# Nanobody mutants against a Mycoplasma thioredoxin family protein

The target, a thioredoxin family protein from Mycoplasma: MFKQMSWKDAQAVIEKNPADHLLFLNFTTSWCGDCKMMKPIVESVANEYEHNSKITFINIDAEEAKLFREHDNKWKILKVPTMLLLQGSEILERGYEYMPTQILSNWISKKIS

The starting nanobody: EVQLVESGGGLVQPGGSLTLSCAASGFTSDDNTMAWYRQAPGKKRELVAGIDSDGDAHYMDSVKGRFTISRDNAKNSVYLQMNSLRAEDTAVYYCATLIRRGGEHHLVWGQGTLVTVSS

The site centres on the target strand that ends at Tyr96 and the loop carrying Tyr98, Met99 and Pro100. Flanking target helices supply Met37, Ile41, Gln102, Ile103 and Trp107. The nanobody's CDR3 pairs with the strand through backbone hydrogen bonds, while CDR1, CDR2 and framework Leu47 cover the loop and helices.

Nothing here is measured in the lab: both the structures and the effects of the mutations are computed. Numbering runs sequentially along each chain and follows no antibody scheme. Each mutant is made from, and compared with, the best design so far, called the working design.

1. G50Y/H105Y changes Gly50, which grazes target Met37 and Tyr98, and His105, which pairs with the backbone of target Arg94 and Tyr96 and rests on Met99, Ile103 and Trp107. Set against the starting design, its predicted binding is weaker. No reliable pose emerges, so crowding by either tyrosine is only a guess.

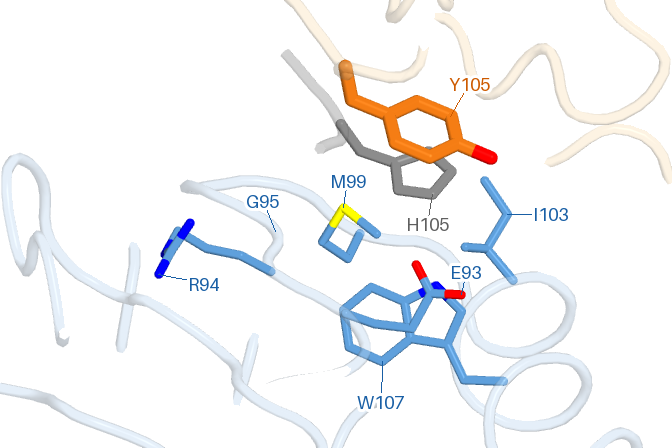
H105Y overlaid on the earlier pose, with the old side chain gray, the new one orange, and target residues including Met99, Ile103 and Trp107 blue. In every panel, a dashed line is a polar contact in that particular model; the text goes by what most predictions agree on, which may be fewer bonds.

2. M34W/H105T replaces the same histidine along with CDR1 Met34, which just reaches target Tyr98. According to the model, the pair decreases binding. The nanobody cannot be placed with confidence, and the cost could come from either mutation.

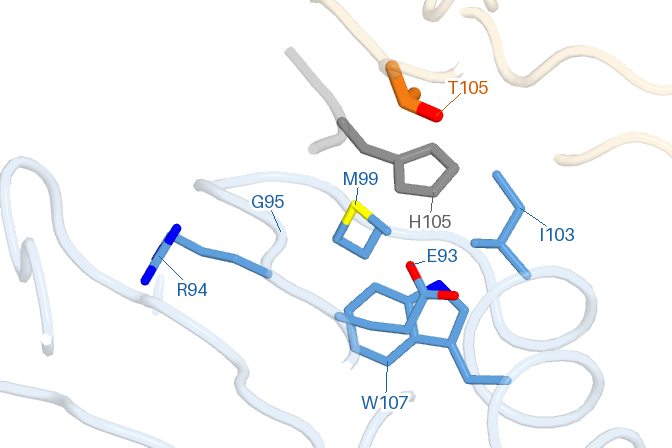
H105T overlaid on the earlier pose, beside target Met99, Ile103 and Trp107.

3. H58I/H105L again alters the strand-pairing His105, now with CDR2 His58, which lies against target Ile41. The combination hurts predicted binding and gives no dependable pose. Losing His105 is common to all the mutants so far, which suggests that it matters, though none isolates it.

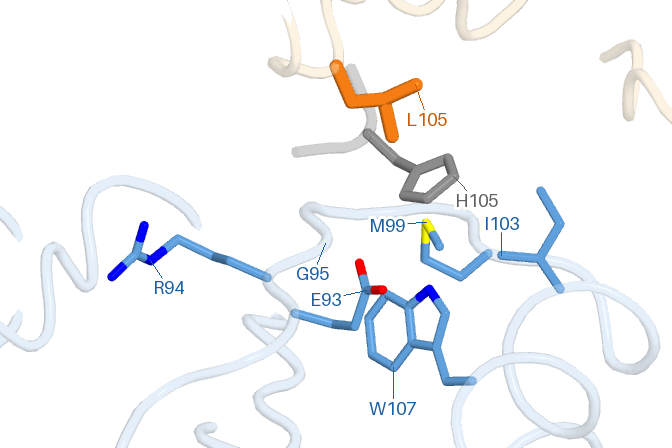
H105L overlaid on the earlier pose, near target Glu93, Met99 and Trp107.

4. H58P changes only the histidine lying against target Ile41. The mutant is predicted to be a far better binder and becomes the working design. Pro58 keeps that contact and adds target Tyr98. Nearby, binder Ile51 gains a backbone hydrogen bond to that tyrosine, and binder Asp52 meets target Pro100. The compact, rigid ring probably lets CDR2 settle closer to the target loop.

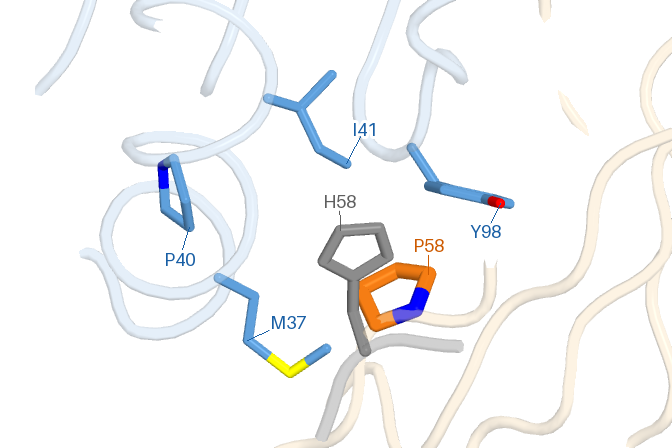
H58P with target Met37, Pro40, Ile41 and Tyr98.

5. T33F replaces a CDR1 threonine that sits on target Tyr98 and Pro100. Compared with the working design, its computed binding is far weaker. There is no trustworthy pose to interpret, but phenylalanine may be unable to reproduce the threonine's fit against the loop.

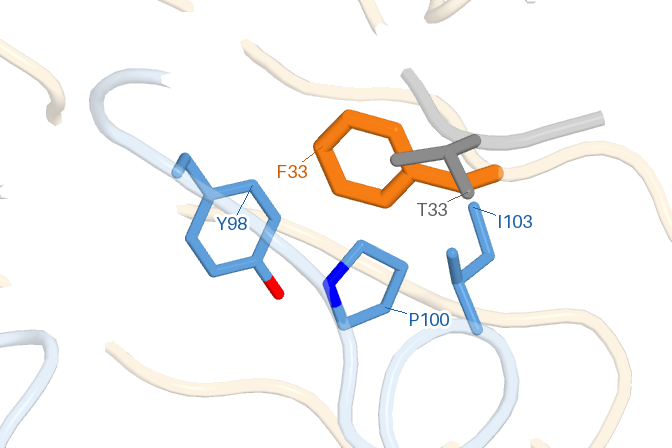
T33F with target Tyr98, Pro100 and Ile103.

6. T33Y/H106Y changes that same threonine and His106, which brushes target Tyr96. In the model, binding is essentially unaffected, and the pair is not kept. Tyr33 trades target Tyr98 for Ile103 while retaining Pro100, and binder Tyr106 finds no steady partner. Binder Asp31, Asp52 and Ser53 lose contacts, while Lys44 and Pro58 pick up target Trp31 and Met37, respectively. These shifts may cancel, allowing an aromatic ring at 33 in this combination.

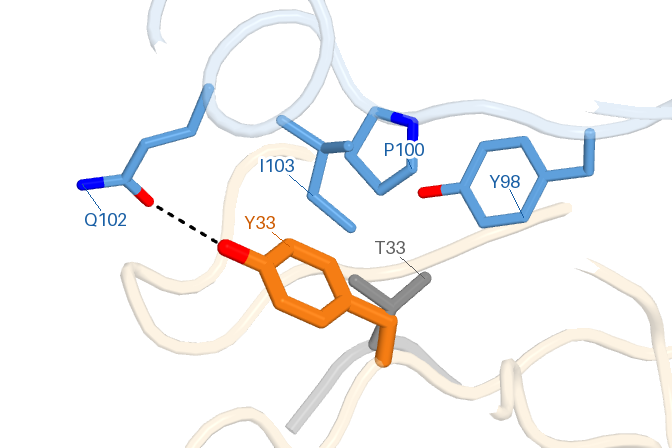
T33Y with target Tyr98, Pro100, Gln102 and Ile103.

7. G50I/L107F enlarges two residues in only glancing contact, Gly50 with target Tyr98 and Leu107 with target Glu97. This badly hurts predicted binding, and no pose is convincing. Both mutants that give position 50 a side chain fare worse, hinting at tight space, but each carries another mutation.

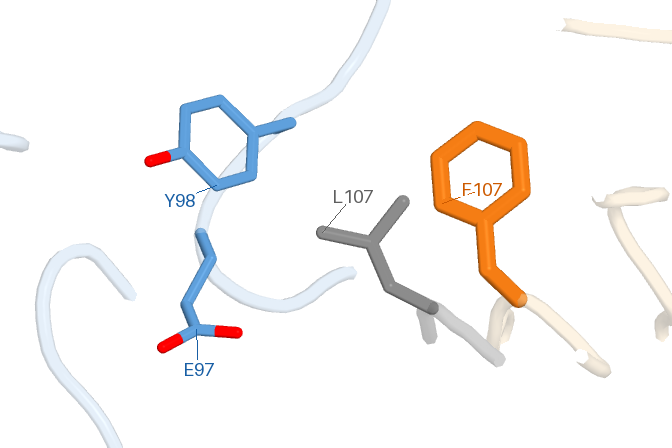
L107F with target Glu97 and Tyr98.

8. E104D shortens the CDR3 glutamate that lies along target Arg94 and forms a salt bridge with it. The mutant is expected to bind better and is carried forward with Pro58. Asp104 preserves both interactions. Binder Lys44 is no longer close to the like charge of target Arg69, but binder Leu98 leaves target Ile103, and binder Gly103 loses its backbone bond to target Arg94. A shorter acid may hold the bridge with less flexibility, though the contacts do not clearly explain the gain.

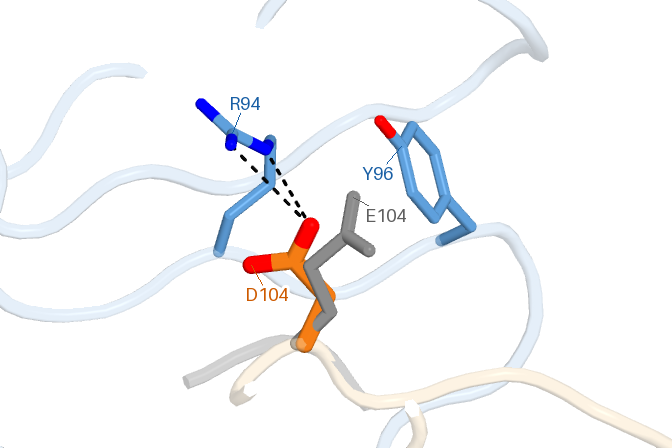
E104D with target Arg94 and Tyr96.

9. P58W puts tryptophan in place of the proline touching target Ile41 and Tyr98. Against the working design, its modelled binding is much weaker, with no reliable placement. The indole is probably too large here, and the proline's backbone restraint is gone as well.

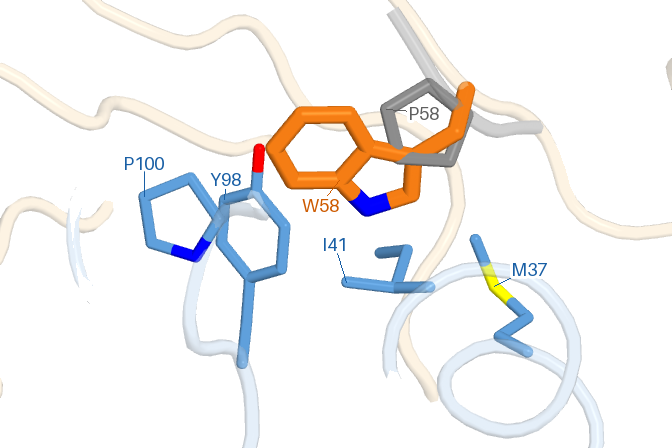
P58W overlaid on the earlier pose, with target Met37, Ile41, Tyr98 and Pro100.

10. Y59G removes a CDR2 side chain from a residue that only skims target Met37. The model has binding decreasing sharply. Gly59 makes the same faint contact, and target Pro100 exchanges binder Asp52 for Leu98. Such small changes hardly explain the loss, so the tyrosine may support the nanobody's own fold, or glycine may loosen its backbone.

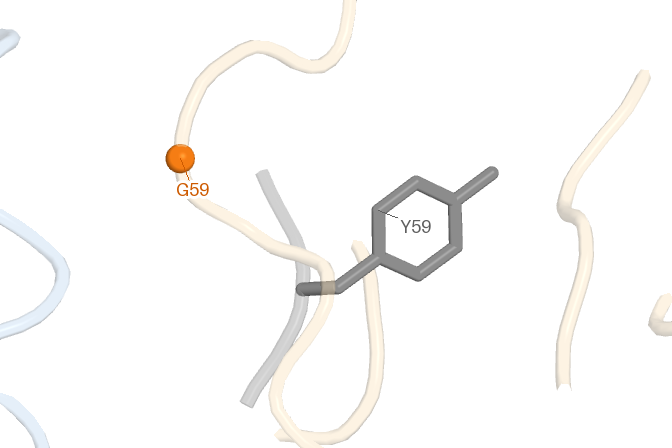
Y59G with the old binder overlaid on the new pose and no target residue near enough to draw.

11. T33F returns, now alongside Asp104, with the threonine still on target Tyr98 and Pro100. It again hurts predicted binding severely. This time there is a pose: Phe33 touches target Pro100, Gln102 and Ile103 but leaves Tyr98, and binder Asp52 comes off target Pro100. The tolerated tyrosine mutant shares those losses, so neither they nor bulk alone explain the result. Its hydroxyl or its partner mutation may make the difference.

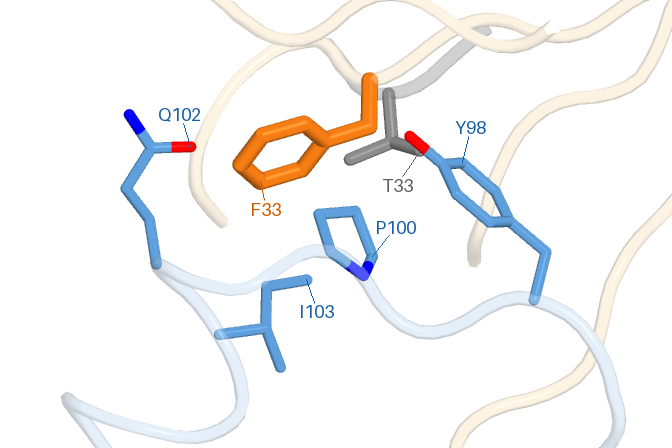
T33F with target Tyr98, Pro100, Gln102 and Ile103.

12. D104W exchanges the aspartate bridging to target Arg94 for an indole. The mutant is a worse predicted binder than the working design. Trp104 lies against target Arg94 and Tyr96, but the added packing apparently cannot make up for the missing charge pair.

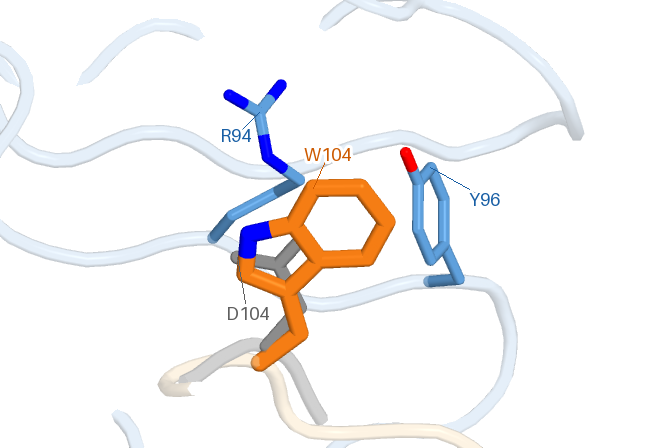
D104W with target Arg94 and Tyr96.

13. R100I replaces the CDR3 arginine that forms a salt bridge with target Glu93. Its computed binding is about level with that of the working design, which stays as it is. Ile100 makes no lasting contact, so this bridge seems to contribute little overall.

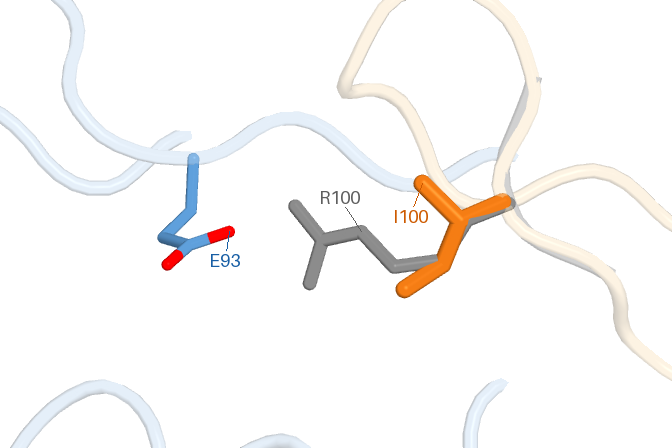
R100I with target Glu93.

14. D52P/G103R changes Asp52, which rests on target Pro100, and Gly103, which scarcely reaches target Glu93. According to the model, binding increases, and both mutations join the working design. Pro52 stays on target Pro100. Arg103 lies across target Ile91 and Leu92, hydrogen bonds to the Ile91 backbone and restores main-chain pairing with Arg94, despite their like charges. Binder His105 gains hydrogen bonds to target Glu93 and Trp107 while leaving Ile103, and binder Asp104 retains only its salt bridge. Fuller engagement of the strand is a plausible cause, but the proline could contribute too.

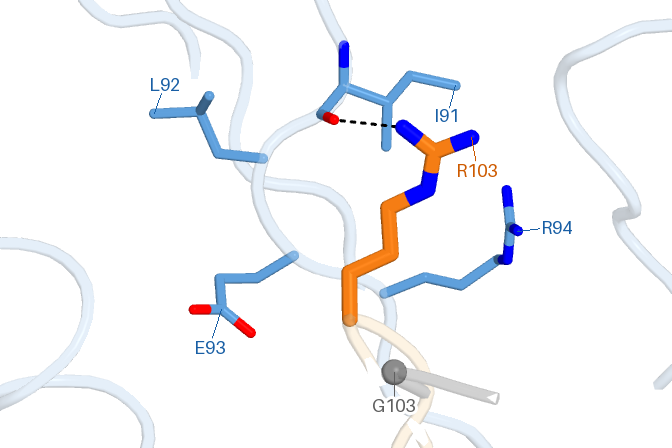
G103R with target Ile91, Leu92, Glu93 and Arg94.

15. D54S trims a CDR2 aspartate that leans on target Gln102. It neither helps nor hurts predicted binding appreciably and is not adopted. Ser54 only grazes the glutamine, suggesting that close contact here is dispensable.

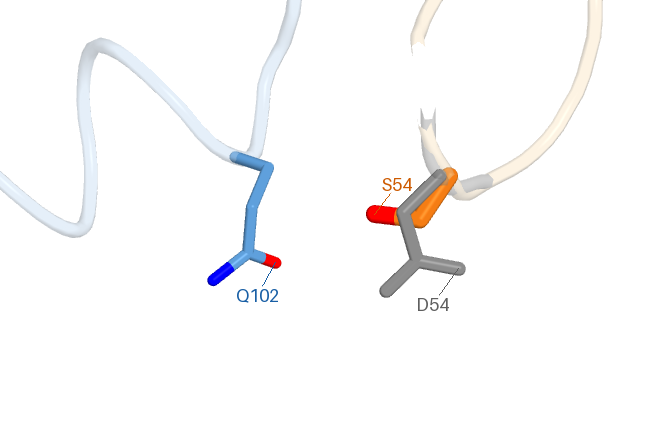
D54S with target Gln102.

16. D104E/H105L lengthens the acid paired with target Arg94 and replaces the histidine hydrogen bonded to target Glu93 and Trp107. The mutant is expected to be a worse binder. Leu105 keeps the backbone pairing and the packing against target Met99 and Trp107, but loses the side-chain hydrogen bonds. Glu104 keeps its bridge and lies against target Arg94 and Tyr96, while binder Arg103 gives up packing with target Ile91 and bridges to Glu90. The lost hydrogen bonds may be responsible, but so may the reversal of E104D.

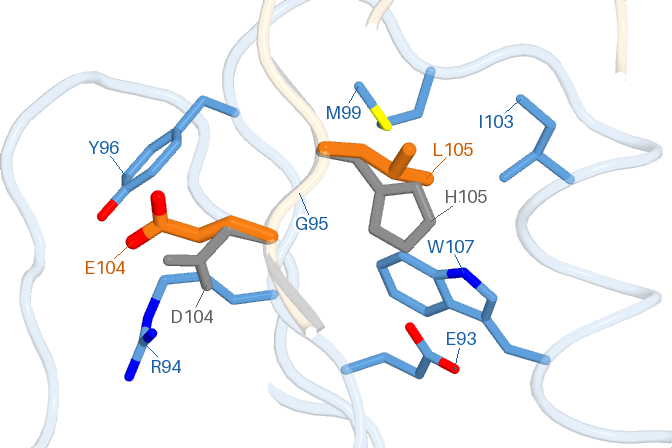
D104E/H105L with target Glu93, Arg94, Tyr96, Met99 and Trp107.

17. R100I/R103K changes Arg100, which bridges to target Glu93 near Lys110, and Arg103, which covers target Ile91 and Leu92. Set against the working design, its predicted binding is much the same, so both arginines stay. Lys103 reproduces the packing and hydrogen bonds, Ile100 has no steady partner, and the like-charge approaches to target Arg94 and Lys110 disappear. Either long basic side chain seems to serve at 103.

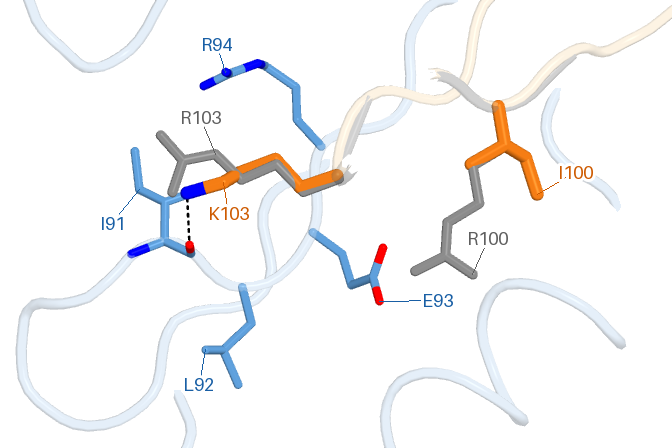
R100I/R103K with target Ile91, Leu92, Glu93 and Arg94.

18. P52L/D104Y replaces the proline on target Pro100 and the aspartate paired with target Arg94. In the model, binding falls steeply and no pose is dependable. Removing the acid probably contributes, as with D104W, although leucine may also disturb CDR2.

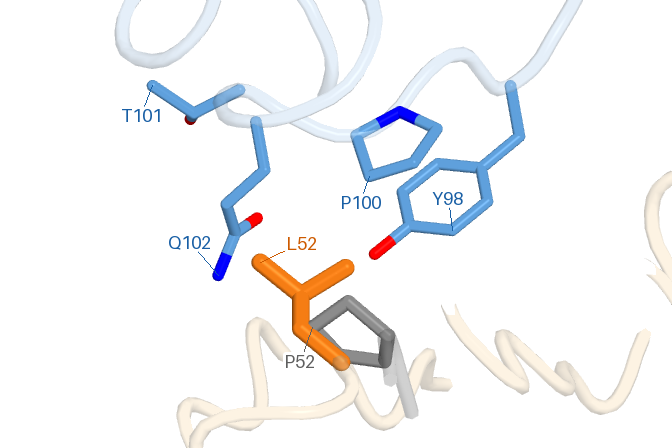
P52L with target Tyr98, Pro100, Thr101 and Gln102.

The best design of the series is mutant 14, which carries D52P/H58P/G103R/E104D. It is predicted to bind far better than the start, and its interface is modelled with confidence.

Its sequence: EVQLVESGGGLVQPGGSLTLSCAASGFTSDDNTMAWYRQAPGKKRELVAGIPSDGDAPYMDSVKGRFTISRDNAKNSVYLQMNSLRAEDTAVYYCATLIRRGRDHHLVWGQGTLVTVSS

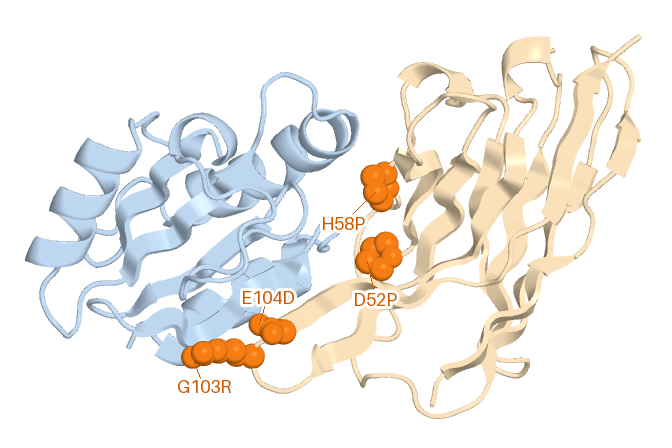
The whole final complex, with the target pale blue, the binder pale orange and the side chains of D52P/H58P/G103R/E104D as orange spheres.

The predictions favor a binder whose CDR3 pairs with the target strand from Ile91 to Tyr96. They prefer an acid at binder position 104, aspartate over glutamate, facing target Arg94. Histidine suits 105, where it combines packing with hydrogen bonds to target Glu93 and Trp107, and arginine or lysine suits 103, reaching across target Ile91 and Leu92. Those last preferences rest on paired mutations only.

Around target Tyr98 and Pro100, the predictions favor compact binder residues: proline at 58 most clearly, threonine at 33, and proline at 52, whose separate contribution is unknown. Framework Leu47 and Met60 cover target Met37, though neither is varied. Binder Arg100 and Asp54 can be replaced at little predicted cost. The changes to avoid are phenylalanine at 33, tryptophan at 58, an aromatic residue at 104 and, less certainly, bulk at 50. Glycine in place of binder Tyr59 is also strongly disfavored, even though that residue hardly meets the target.